The target is a bacterial Type I restriction enzyme R protein N-terminal domain-containing protein.

Target sequence: MRSSFIFPVLREVYKGYAEHYALWIKKPIAYDEMLSGTPDYFISTRSELGKLVGTPLIMLVEAKKNDFEQGWGQCLSELVAAQKINAELDIPVYGIVSDGTQWQFGQLAGDTFTQNRTSFSMDNLPVLFGAIDSVFKAASEVYQKTSTP

Starting minibinder sequence: EDALEKFLGKNWLIIKISPKQLEILKKYLKKYRKKGGSPEDESVLYTAFFEFLFKKVLKIAKKNDDDDEITIVFDDKDFEDLAKEFFKKLNQ

Computed backbone of the complex, before any changes:
Amino acid sequence: MRSSFIFPVLREVYKGYAEHYALWIKKPIAYDEMLSGTPDYFISTRSELGKLVGTPLIMLVEAKKNDFEQGWGQCLSELVAAQKINAELDIPVYGIVSDGTQWQFGQLAGDTFTQNRTSFSMDNLPVLFGAIDSVFKAASEVYQKTSTP
Amino acid sequence: EDALEKFLGKNWLIIKISPKQLEILKKYLKKYRKKGGSPEDESVLYTAFFEFLFKKVLKIAKKNDDDDEITIVFDDKDFEDLAKEFFKKLNQ
């Protein structure tokens, strides 16, 4: 069970949030020459024009086979880039690393990266969908508080 | 309170890296490139450093795997030493 299942699972949860968020596949992000990368997938708010990546970037997803240490290294480097692009240091940017079977979750806010040490499995899709949905809910709650007049 | 924390529970690894520490890393990356180091893009070297860092952090976390929450904070000297170690290994 390889990375071919990551997008369908992500998309299934994303569908419920598509009115306000955009899903990007292999789209480069860059703050500067060092702080840049190409996440396998990421979620941003929708821009007014719809064709450009909106800000804030809220979730980055890395597909990494058999090496979660490498996957989290990549994900963290991209989370720092996304945080700089967002220019709102205390608003979390969320990270997900998966090999297609096991999924791991984390976040960067301020100077603090937090990674949940629990893996969630494709063998229990309702729980996995709930975990992914919790990221969308967390991002929505933070974004609503900062955006509500 | 955080919807993610409510669903995912309390078993967390926490790593703190300050903006000053990121600047220290940038300094060593520029020195490495200037000395004719790897032709890789800065972002590739930066990412590779975080892979190196995460491996170190997970070794520490595994030694303390009984804790619900593990927090790792680097002082600036320790972080600088990690950057030096990483770039020395790239020269070998």

All structures and binding outcomes here are predictions, with no experimental measurements behind them.

In the L8V/I70V variant, the interaction with the target is predicted to be preserved. Shortening Leu8 in the binder's first helix gives up target Phe105 and Ala131, but binder Leu4 picks up Phe105, which may compensate. Binder position 70 only grazes target Arg117 with either side chain. The starting design remains the baseline.

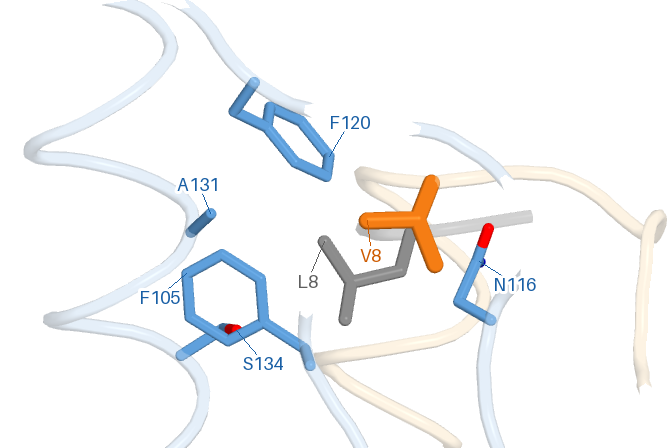
L8V beside target Phe105, Phe120 and Ala131, with the old side chain gray, the new one orange and target residues blue. These views use one predicted model apiece and draw its polar contacts as dashes; only those that persist from model to model count as bonds in the text.

With L4N/E42I in place, the binder is expected to bind as before. Polar Asn4 loses the leucine's packing against target Tyr94 and Val135. In the binder's third helix, Ile42 removes a negative charge beside target Glu33, which gains a salt bridge to binder Arg33. Loss and gain may cancel, and neither change is kept.

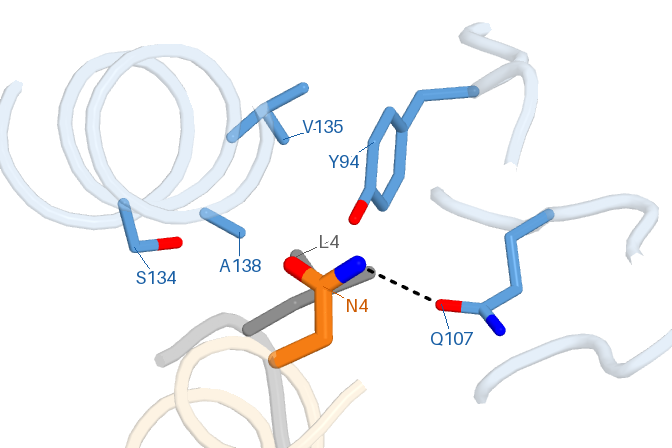
L4N near target Tyr94 and Val135.

Under E51Q/L58A, predicted affinity holds steady. Binder Gln51 still lies against target Gln70 and Gly73 and adds a hydrogen bond to the Gln70 backbone, while the smaller Ala58 still reaches target Glu69. Neither the original charge nor the bulk seems essential. The baseline stands.

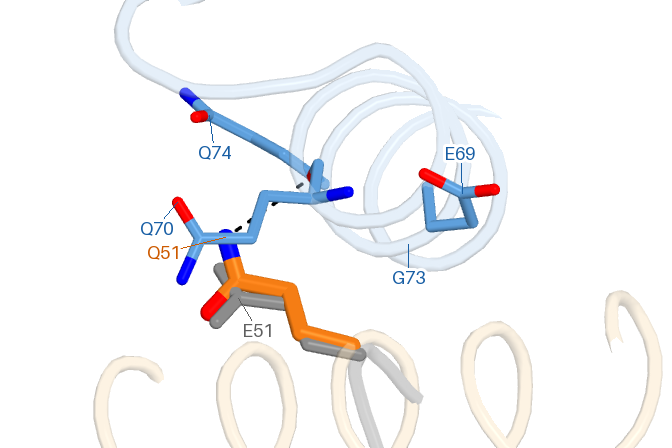
E51Q beside target Gln70 and Gly73.

In models of the complex, the I17V/E42Y variant binds less favorably than the baseline and is dropped. Binder Val17 keeps the backbone hydrogen bond to target Asp111, and Tyr42 still meets target Glu33 and Met34. Binder Lys16 loses its hydrogen bond to target Thr112, but L4N/E42I tolerates that same loss, so the contacts offer no clear explanation.

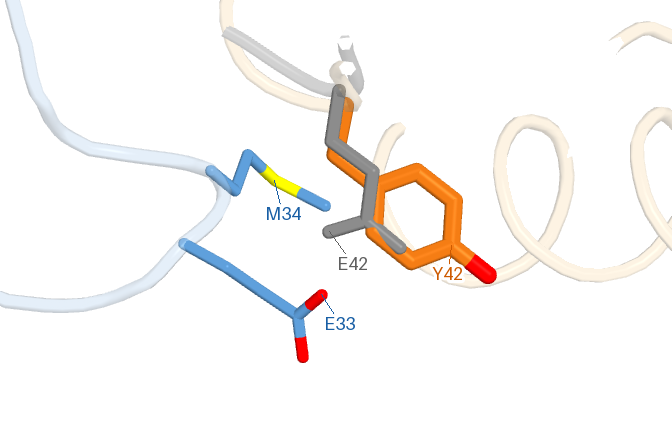
E42Y beside target Glu33 and Met34.

Judged against the baseline, Y46L/F50K confers greatly diminished predicted binding. In the baseline, these third-helix rings cover target Met34, Leu35, Gly73, Leu76 and Ser77. The variant cannot be placed reliably on the target, so its contacts are unknown. Burying a lysine on this largely nonpolar patch is a plausible cost, though losing the tyrosine may contribute. Both changes are discarded.

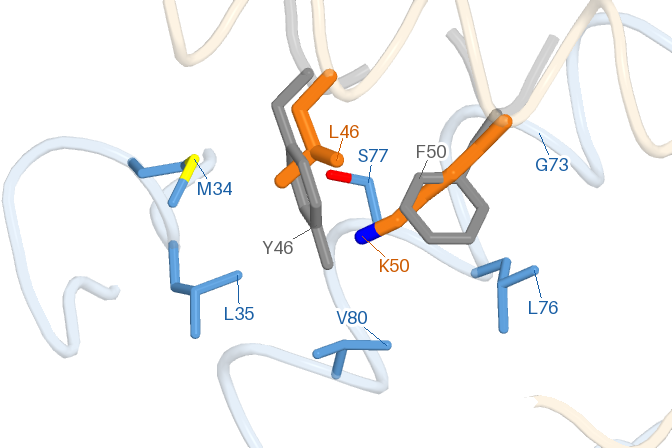
Y46L/F50K with target Met34, Leu35, Gly73, Leu76 and Ser77.

Compared with the baseline, the A3H/F54M variant's modelled hold on the target is firmer. Where binder Ala3 hardly reaches the facing helix, His3 rests against target Ser134 and Lys137 and hydrogen-bonds to Glu141. Flexible Met54 keeps the phenylalanine's contacts with target Trp72 and Phe113 and adds Gly73. Either change could supply the gain, and both enter the baseline.

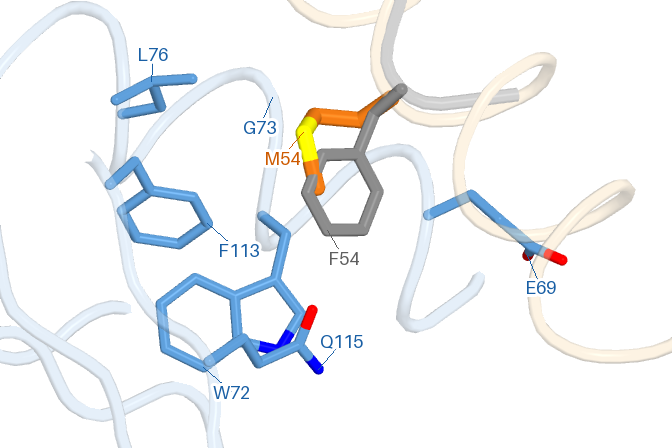
F54M among target Trp72, Gly73 and Phe113.

In the M54I/D68W variant, the computed interaction is weakened. Binder Ile54 touches target Glu69 but loses Phe113, suggesting that a shorter, branched side chain lacks the necessary reach. Binder Trp68, like the aspartate, only brushes target Arg117, while nearby binder Asn64 loses its hydrogen bond to that residue. Neither change is retained.

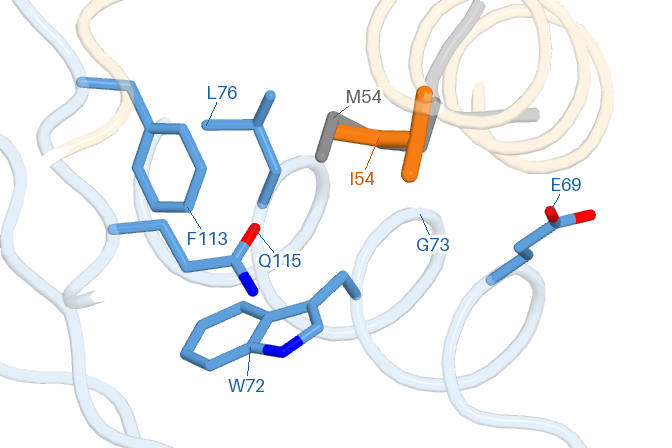
M54I among target Glu69, Trp72 and Phe113.

Once W12T/I70T is introduced, the binder is predicted to bind as before. In its first strand, Thr12 gives up most of the tryptophan's contact with target Thr114, Gln115 and Asn116, and in its second, Thr70 leaves target Arg117. That packing appears dispensable, although new contacts, including binder Ala61 on Arg117, may compensate. The baseline is unchanged.

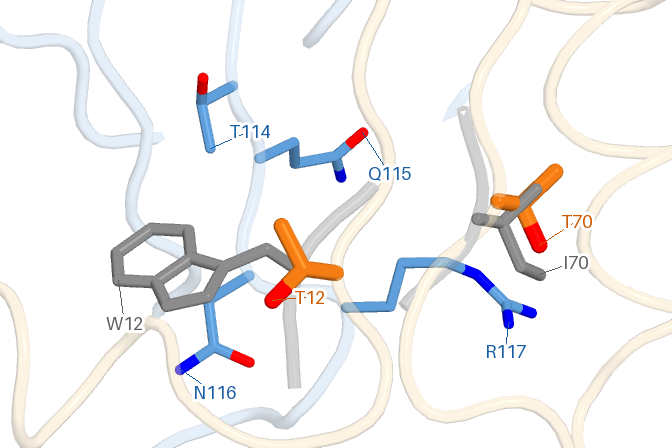
W12T/I70T along target Thr114 to Arg117.

Under W12L/D65A, predicted affinity goes up. Binder Leu12 keeps only target Thr114 of the tryptophan's partners, and Ala65 gives up a salt bridge to target Arg117. The benefit may be indirect, since first-helix contacts rearrange: binder Phe7 gains target Tyr94 and Phe105, and binder Lys6 gains target Ser134, while binder Leu4 loses its packing. Neither change can be credited alone, and both are carried forward.

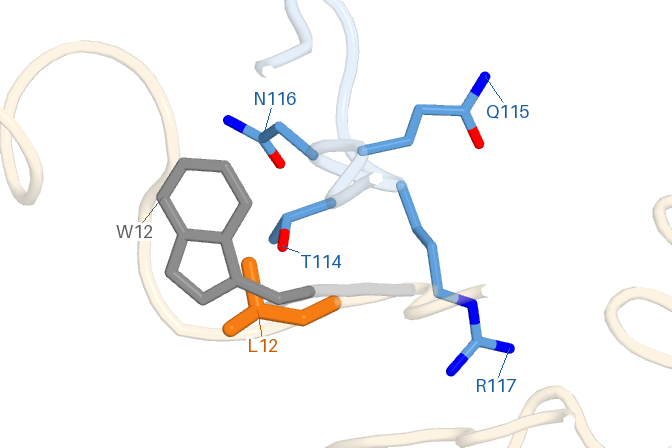
W12L along target Thr114 to Arg117.

In the modelled complex, the L4N/E51R variant binds as favorably as the baseline. Binder Leu4 is by now marginal to the interface, so there is little to lose. Arg51 keeps the glutamate's packing and hydrogen-bonds to target Gln70, suggesting that this site accepts either charge. The changes are not adopted.

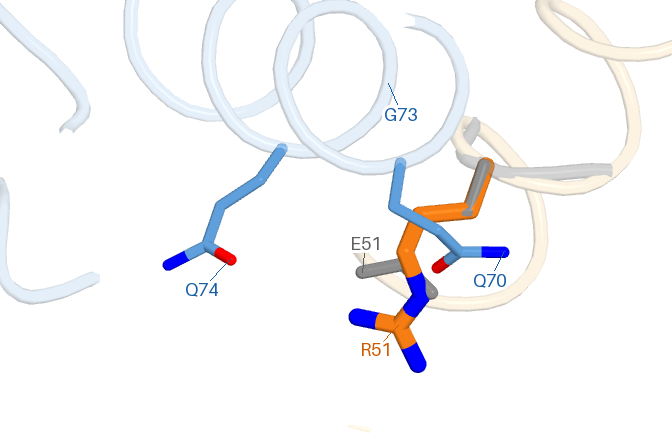
E51R beside target Gln70, Gly73 and Gln74.

Relative to the baseline, L13Q/L22S is predicted to confer sharply diminished binding. Binder Gln13 retains the leucine's contacts with target Gln115 and Arg117. In the second helix, Ser22 touches target Leu35 in place of the leucine's hydrophobic contact with Val80, and elsewhere binder His3 loses its hydrogen bond to target Glu141. Making both leucines polar may also disturb the binder's own packing. The pair is dropped.

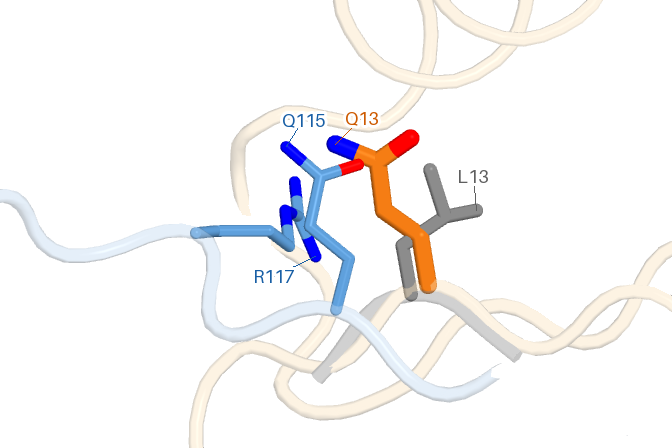
L13Q beside target Gln115 and Arg117.

Judged against the baseline, the L12F/S43F variant's computed hold is looser. Bulky Phe43 lies against target Ser36 and Gly37 but loses the serine's backbone hydrogen bond to target Glu33. Binder Phe12 reaches target Asn116, while binder Phe7 leaves target Tyr94 and Phe105, undoing contacts gained with W12L/D65A. Either ring could be responsible, and neither is kept.

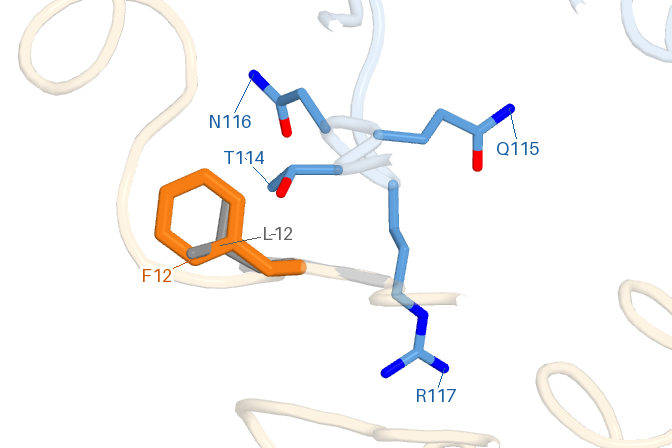
L12F along target Thr114 to Arg117.

In the L13Q/D68A variant, the predicted interaction is weakened. Binder Gln13 keeps its backbone pairing with target Gln115 and even adds a hydrogen bond, while Ala68 remains at the fringe of target Arg117. These local contacts do not explain the decline. Both variants containing L13Q fare worse, which casts suspicion on that change without isolating it. The baseline stays.

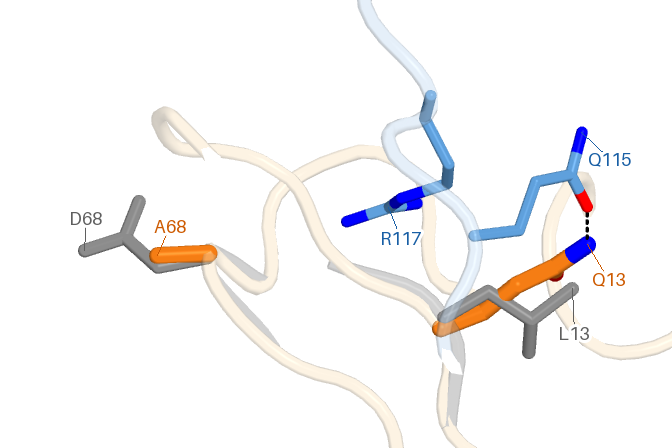
L13Q/D68A near target Gln115 and Arg117.

With S18H/S43K in place, the binder is expected to bind more loosely. Its loop position 18 scarcely meets target Asp111 before or after. Lys43 stays against target Ser36 but, like Phe43, loses the backbone hydrogen bond to target Glu33, so a small residue may be needed for close approach. Binder Leu22 also loses target Val80. Both changes are set aside.

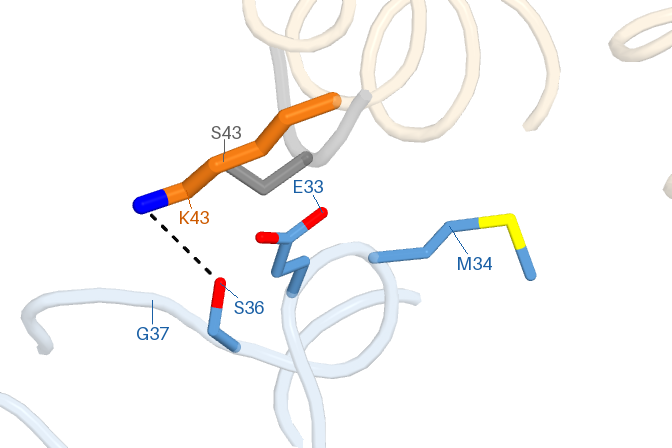
S43K beside target Glu33, Met34 and Ser36.

Under L12V/Y46H, computed affinity holds steady. Binder Val12 contacts target Thr114 as leucine does. His46 keeps the tyrosine's packing against target Met34, Leu35 and Ser77, still hydrogen-bonds to Ser77 and adds Val80, so another polar ring appears able to fill this role. The baseline is retained.

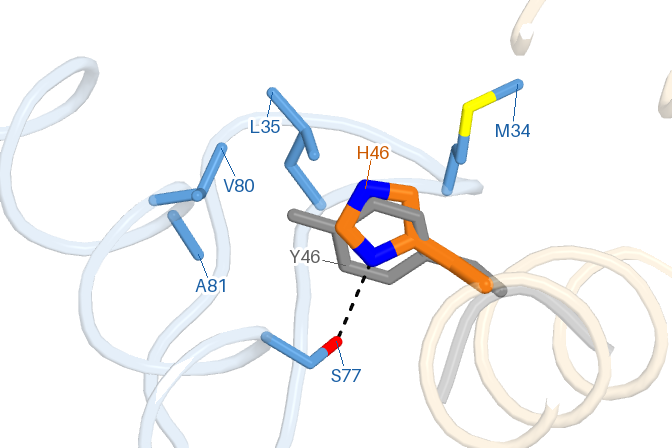
Y46H among target Met34, Leu35, Ser77 and Val80.

The best design overall carries A3H/W12L/F54M/D65A and is predicted to bind better than the start, with a confidently modelled interface.

Final sequence: EDHLEKFLGKNLLIIKISPKQLEILKKYLKKYRKKGGSPEDESVLYTAFFEFLMKKVLKIAKKNADDDEITIVFDDKDFEDLAKEFFKKLNQ

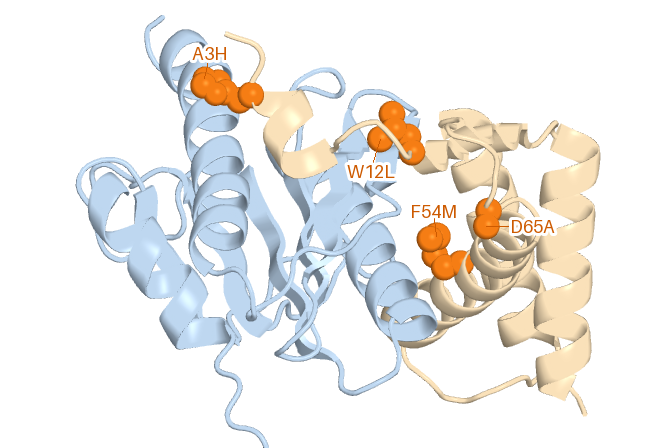
The final complex, with the target pale blue, the binder pale orange and side chains that differ from the start as orange spheres.

The predictions favor a binder that pairs its backbone with the target's Asp111 to Arg117 stretch, through binder residues 11, 13, 15 and 17, and lays nonpolar helical faces on the neighboring surfaces. In the third helix, that means tyrosine or histidine at 46 against target Met34 and Leu35, phenylalanine at 50 over target Leu76, and methionine at 54 by target Trp72. In the first helix, Phe7 covers target Tyr94 and Phe105, and His3 reaches target Glu141. The favored binders also have leucine or valine at 12, leucines at 13 and 22, and a small serine at 43, whereas position 51 accepts acidic, neutral or basic polar side chains.

The predictions disfavor bulk at binder position 43, lysine at 50, isoleucine at 54 and polar replacements at 13 and 22, though each of these is inferred from paired changes. An added hydrogen bond or a larger contact patch does not by itself signal better predicted binding.